# A minibinder against a DUF1840 protein

The target is a DUF1840 domain-containing protein from Betaproteobacteria, and the sequence here may be just one domain of it. Its binding site combines strand residues, a loop and neighboring helices.

Target sequence: MLYKFKSKAAGDVIMTGPIGDAVLRTMGKEPGAKGIVLPADMPGAIAALESAVLAEEQARQQAEADARADGKTLPPREGVSLRQRAWPLVEMMKRAHAADEEIVWGV

Starting binder, 79 residues: SNLSKDDMEFVVVQYYTYELKKIPDEDELDKIADILLDAIKETKDADEAERRVRKELKKLKKPELIEPFADKVVKIKRQ

Backbone model:
């Protein structure tokens, strides 16, 4: 399943099912084939995603510190971070909120 | 390499969305992501990875993806 988030305020945002499910849960929305984010809910959703991004980055920093204390270095991160995965939808919500436009998918 | 299938699917979806302006078919996305991931994980160096990506994308009849994804795989492999 692919998520296609749409708003009059921004270009479409496409995510794979697993990524979209995780992003929606993080911002307090139920994953599913269709839904909506109202402008009034966007500041809270943005804050929830940004908090989760910070938590992931702090966990990586802690893992790097623990490895260093053990006389090791973690390899460079190769994977896609939550910051990268969430960024398109966070930007979409910022634009949609500023324009008082909703975000919808599956409709 | 600690890259996942989900990481490669993200990379492919972003390219389709922003460069091709289209949505990939889910089966097509799955196959392309596997090709890229396997090239990174199963080859010994960037030259072999590049050749594998070119060969597999040609077999999949996706010549338009060859240069951008061969380049990306080479960059990842040379890190």
């Amino acid at each position: 399943m692919l998520y296609k988030f749409k708003s009059k305020a921004a270009g479409d945002v496409i995510m794979t099912g697993p990524i979209g499910d995780a992003v929606l849960r993080t911002m307090g929305k139920e994953p599913g084939a269709k839904g909506i984010v109202l402008p009034a809910d966007m500041p809270g959703a943005i804050a929830a995603l940004e908090s989760a991004v910070l938590a992931e980055e702090q966990a990586r920093q802690q893992a790097e510190a623990d490895a260093r204390a053990d006389g090791k270095t973690l390899p460079p991160r190769e994977g896609v971070s939550l910051r990268q995965r969430a960024w398109p939808l966070v930007e979409m919500m910022k634009r949609a909120h500023a324009a008082d436009e909703e975000i919808v998918w599956g409709v | 390499s600690n890259l996942s299938k989900d990481d490669m699917e993200f990379v492919v979806v972003q390219y389709y969305t922003y460069e091709l302006k289209k949505i990939p078919d889910e089966d097509e996305l799955d196959k392309i992501a596997d090709i890229l991931l396997d090239a990174i994980k199963e080859t010994k160096d960037a030259d072999e990875a590049e050749r594998r990506v070119r060969k597999e994308l040609k077999k999949l009849k996706k010549p338009e993806l060859i240069e951008p994804f061969a380049d990306k795989v080479v960059k990842i492999k040379r890190q």

In the starting model, the binder's N-terminal loop meets target E78, and helix 1 lies against target I14, I19, G79, V80, Q84 and R85. The next loop and helix 2 reach target M1, L2, K4 and I14.

None of these binders has been made or assayed, so every structure and binding effect is a computed prediction. Each mutant is built on and compared with the reference, the best design up to that point.

## Helix 4 and the face of helix 1

D71N changes a residue in the binder's helix 4 that has no steady contact with the target. The predicted binding outlook is neutral, and the reference stays. Asparagine makes no lasting contact either, so the lost charge probably matters little here.

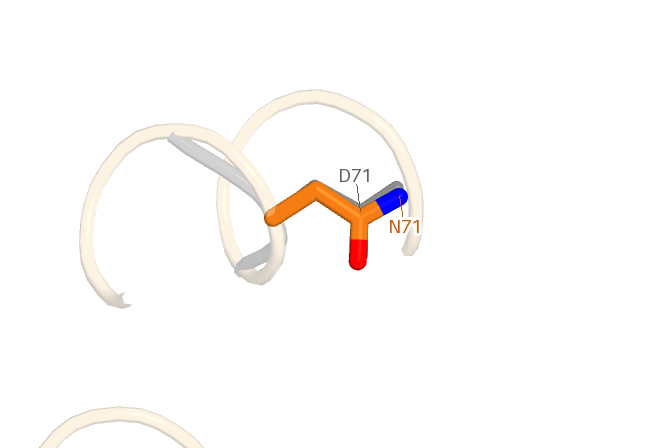
D71N, with no target residue close enough to draw; close-ups show the old side chain in gray, the new one in orange and target residues in blue. Only one of the repeated predictions is pictured each time, with dashes for its possible hydrogen bonds; only those that persist from model to model count as bonds in the text.

V13I enlarges a helix 1 residue that rests against target I14. Grafting it onto the reference improves the modelled grip, and this mutant becomes the reference. Isoleucine keeps that contact, and its extra carbon may fill the space better. Target I19 also trades binder F10 for binder D6 as a partner, so a small shift in packing could contribute.

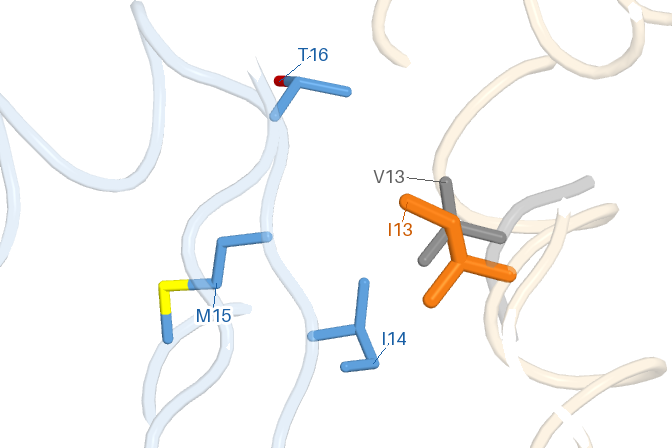
V13I beside target I14, M15 and T16.

D6F/D7M replaces two aspartates in helix 1. Binder D6 touches target I19, while binder D7 sits against target G79 and V80, hydrogen-bonds to the V80 backbone and forms a salt bridge with R85. Under this pair, predicted affinity falls sharply and the reference stays. No reliable bound arrangement emerges. Methionine cannot reproduce the polar bonds of D7, a plausible cause, but the bulky phenylalanine could also be responsible.

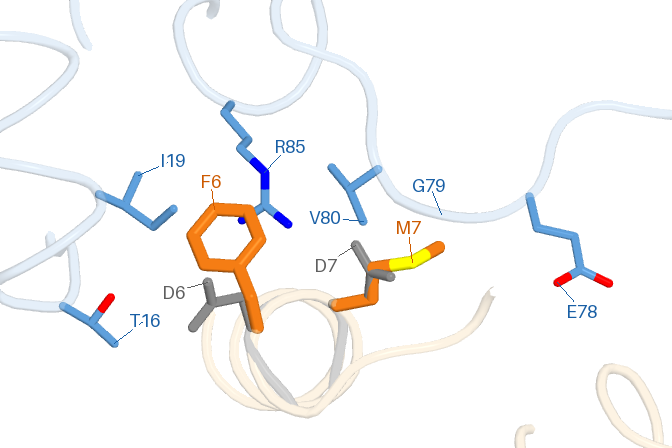
D6F/D7M laid onto the earlier design's pose, near target T16, I19, E78, G79, V80 and R85.

D6S/V11Y changes binder D6, next to target I19, and binder V11, which has no steady target contact. The computed result is a gain in binding, and both mutations are carried forward. Binder S6 hydrogen-bonds to target R85, and Y11 reaches target V80. A small hydroxyl group suits the arginine, and a ring can cover the valine's nonpolar surface, but their contributions cannot be separated.

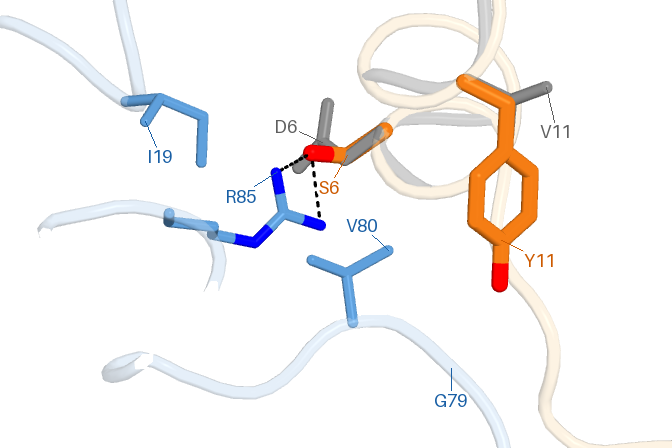
D6S/V11Y with target I19, G79, V80 and R85.

I13E puts an acid where the binder leans on target I14. Binding-wise, the mutant is predicted to be severely impaired, and it is dropped. The model finds no convincing placement for it. A carboxylate probably loses favorable contact with water here and gets little back from a hydrocarbon neighbor.

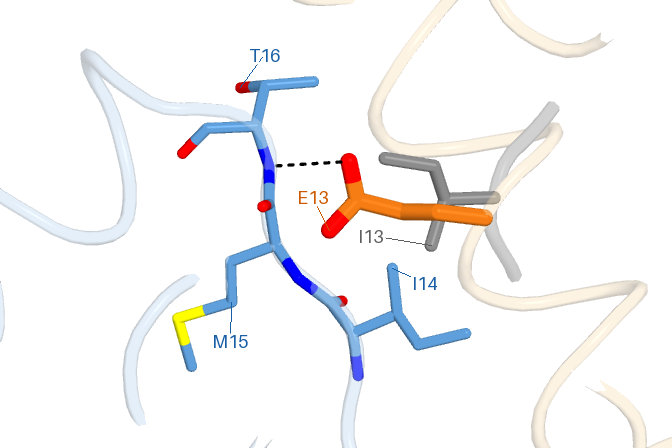
I13E near target I14, M15 and T16.

## Loop position 23 and the middle of helix 1

I23D changes a binder loop residue that lies against target K4 and I14. The predicted outcome is better engagement, and this mutant becomes the reference. Aspartate still touches I14 and now forms a salt bridge with K4. The likely benefit is that the lysine gains an oppositely charged partner in place of a purely nonpolar one.

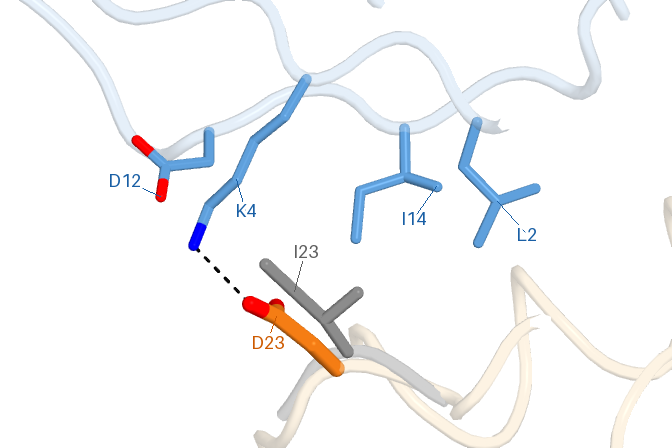
I23D with target L2, K4, D12 and I14.

F10V shrinks the binder residue that spans target V80, Q84 and R85. The predicted outlook is strongly negative, so F10 stays. Valine retains only the V80 contact. It appears too short to cover the stems of the glutamine and arginine side chains as the ring does.

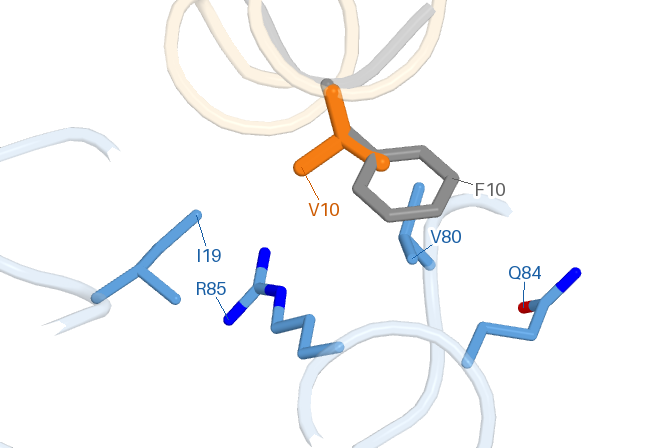
F10V with target I19, V80, Q84 and R85.

I13Y places an aromatic ring at the binder's contact with target I14. Adding it to the reference greatly loosens the modelled grip, and it is discarded. No dependable pose is found. Tyrosine may simply be too large for the space beside the target's strand.

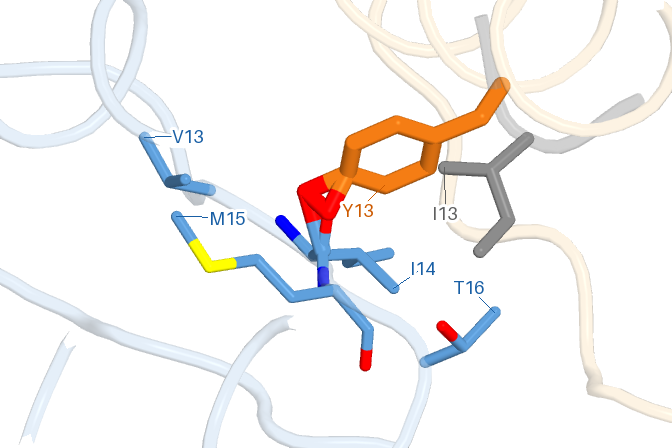
I13Y near target V13, I14, M15 and T16.

F10M swaps the binder's ring over target V80, Q84 and R85 for a flexible, nonpolar chain. Under this mutation, expected affinity drops steeply, and the reference stays. The model cannot place the binder with confidence. Taken with F10V, this suggests that hydrophobicity is not enough and that the site needs a broad, flat surface.

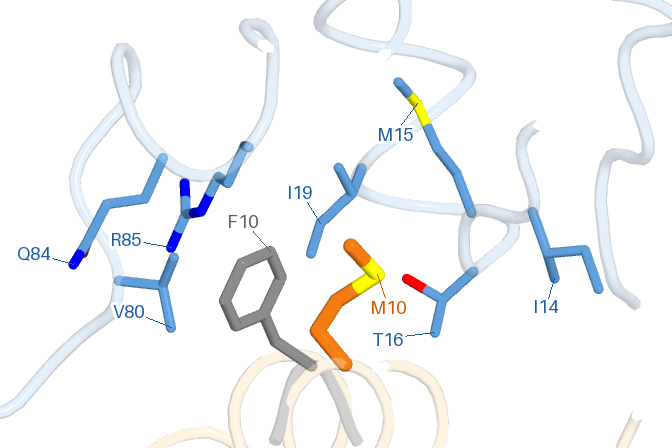
F10M among target I14, M15, T16, I19, V80, Q84 and R85.

## Helix 1 around the target's V80 loop

D7E lengthens the binder aspartate that nestles against target G79 and V80 and bonds to both the V80 backbone and R85. The computed result is a large loss of binding, so D7 stays. Glutamate still touches G79 and V80 but makes neither the hydrogen bond nor the salt bridge. The charge is the same, so the extra carbon probably carries the carboxylate out of position.

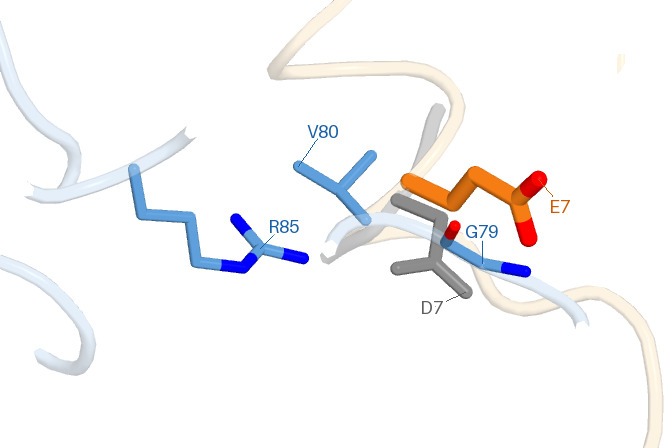
D7E with target G79, V80 and R85.

D7P puts proline at that same binder contact with target G79, V80 and R85. Predicted binding is badly impaired, and the mutation is not kept. No trustworthy complex results. Proline has no carboxylate to make the polar bonds, and it may also distort helix 1.

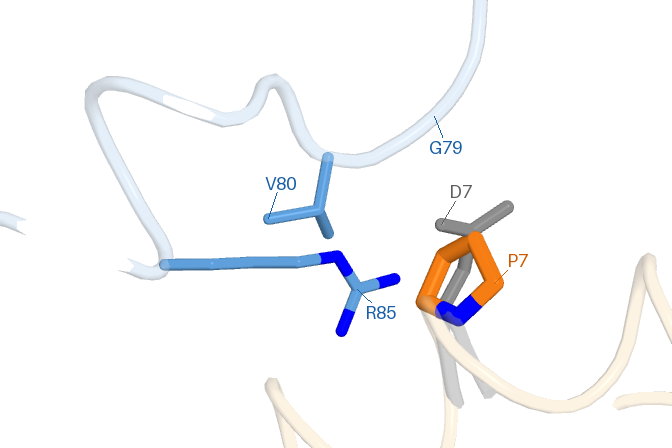
D7P laid onto the earlier design's pose, near target G79, V80 and R85.

M8L alters the next binder residue, which has no persistent target contact. The predicted outcome is essentially no change in engagement, and the reference keeps M8. Leucine also stays clear of the target, which likely explains why this conservative swap is tolerated.

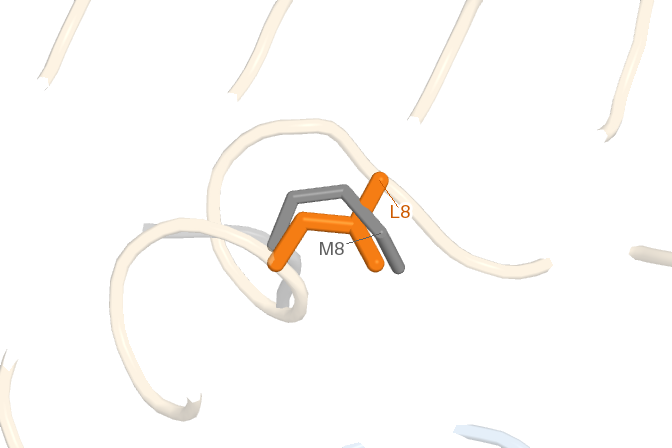
M8L, with no target residue close enough to draw.

## The target's strands and the binder's N-terminal loop

I13L moves the branch point of the binder side chain resting on target I14. The predicted binding outlook is negative, so I13 stays. Leucine touches target M15 as well as I14, and these contacts do not explain the loss. A side chain that branches next to the backbone may fit this spot better.

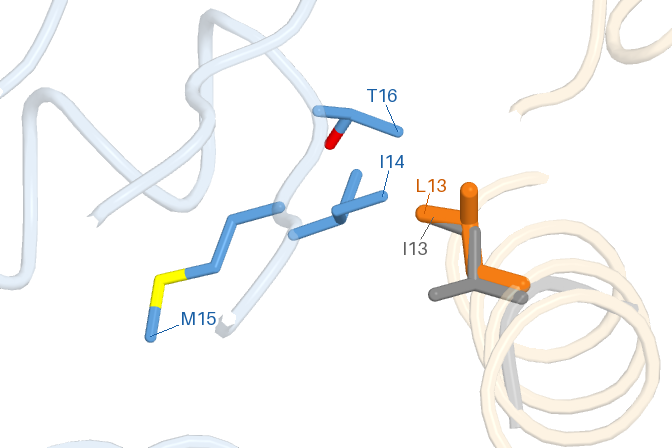
I13L beside target I14, M15 and T16.

D23Q neutralizes and lengthens the binder residue that pairs with target K4 and touches I14. Grafting it onto the reference weakens the modelled grip, and it is set aside. Glutamine lies against both residues and hydrogen-bonds to K4, but a neutral bond seems a poor substitute for the salt bridge.

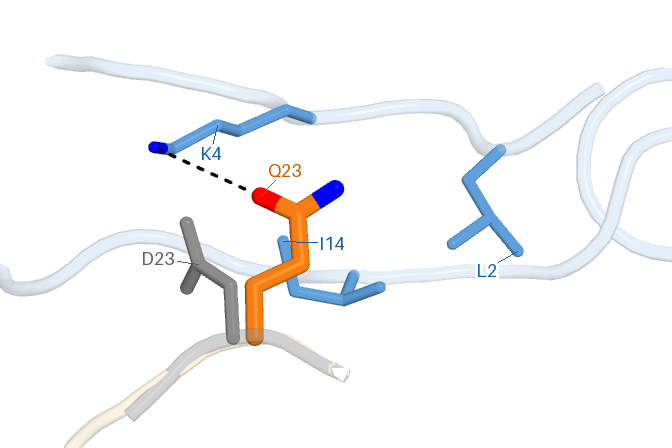
D23Q with target L2, K4 and I14.

I13V restores the binder's original residue at the contact with target I14. Predicted affinity holds about steady, and the reference keeps I13. Valine maintains the I14 contact. Isoleucine's earlier advantage does not reappear now that positions 6, 11 and 23 have changed, so it may be modest or depend on context.

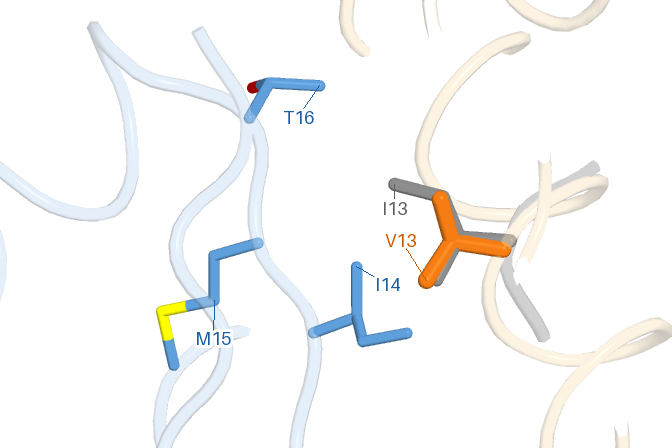
I13V beside target I14, M15 and T16.

E9R/D23S changes binder E9, which rests on target T16, and binder D23, which pairs with target K4 and touches I14. The computed result is much weaker binding, and neither mutation is kept. Binder R9 still meets T16 and S23 still meets I14, but the K4 salt bridge is gone. That loss fits the D23Q result, although the charge reversal at position 9 may share the blame.

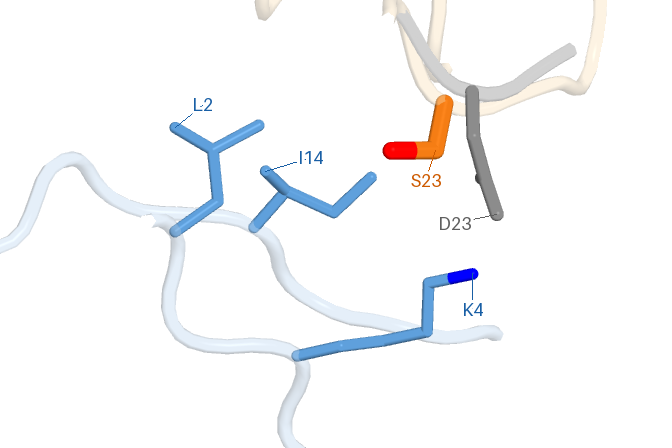
The D23S mutation of this pair, with target L2, K4 and I14.

N2Q lengthens a binder residue whose backbone hydrogen-bonds to target E78. Binding-wise, the mutant is predicted to be about unchanged, and N2 stays. Glutamine keeps the bond, probably because it does not depend on the side chain.

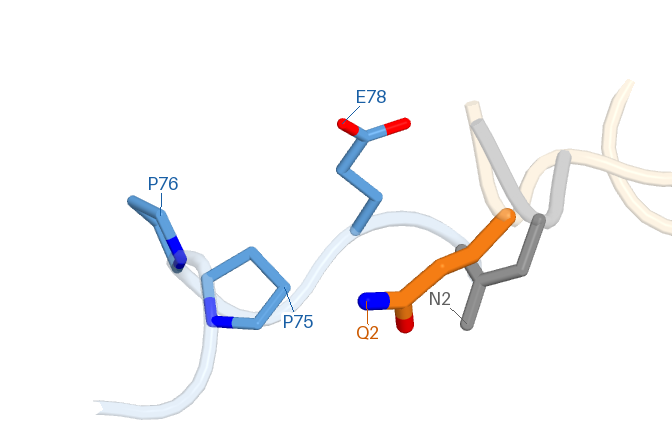
N2Q near target P75, P76 and E78.

## The whole interface

The best design carries D6S/V11Y/V13I/I23D. It has a confidently modelled interface and is predicted to bind far better than the starting binder.

Final binder: SNLSKSDMEFYVIQYYTYELKKDPDEDELDKIADILLDAIKETKDADEAERRVRKELKKLKKPELIEPFADKVVKIKRQ

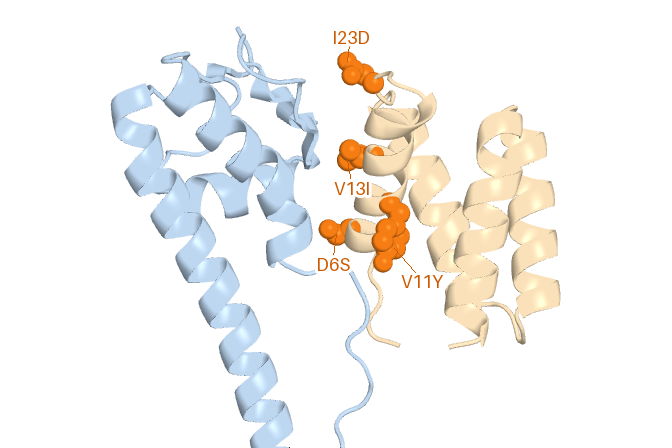
The final complex, with the target in pale blue, the binder in pale orange and side chains that differ from the start as orange spheres.

The predictions favor a binder that holds the target's V80 and R85 region and its strands together. Binder position 7 calls for aspartate, which bonds to both the V80 backbone and R85, and position 10 for phenylalanine across V80, Q84 and R85. Position 13 suits isoleucine or valine against target I14, and position 23 suits aspartate opposite target K4. Binder S6 and Y11 are favored as a pair, adding contacts to target R85 and V80.

The models argue against lengthening or removing the acid at binder position 7, putting valine or methionine at 10, placing glutamate, tyrosine or leucine at 13, and giving up the charge at 23. Conservative swaps at 2, 8 and 71 are expected to make little difference.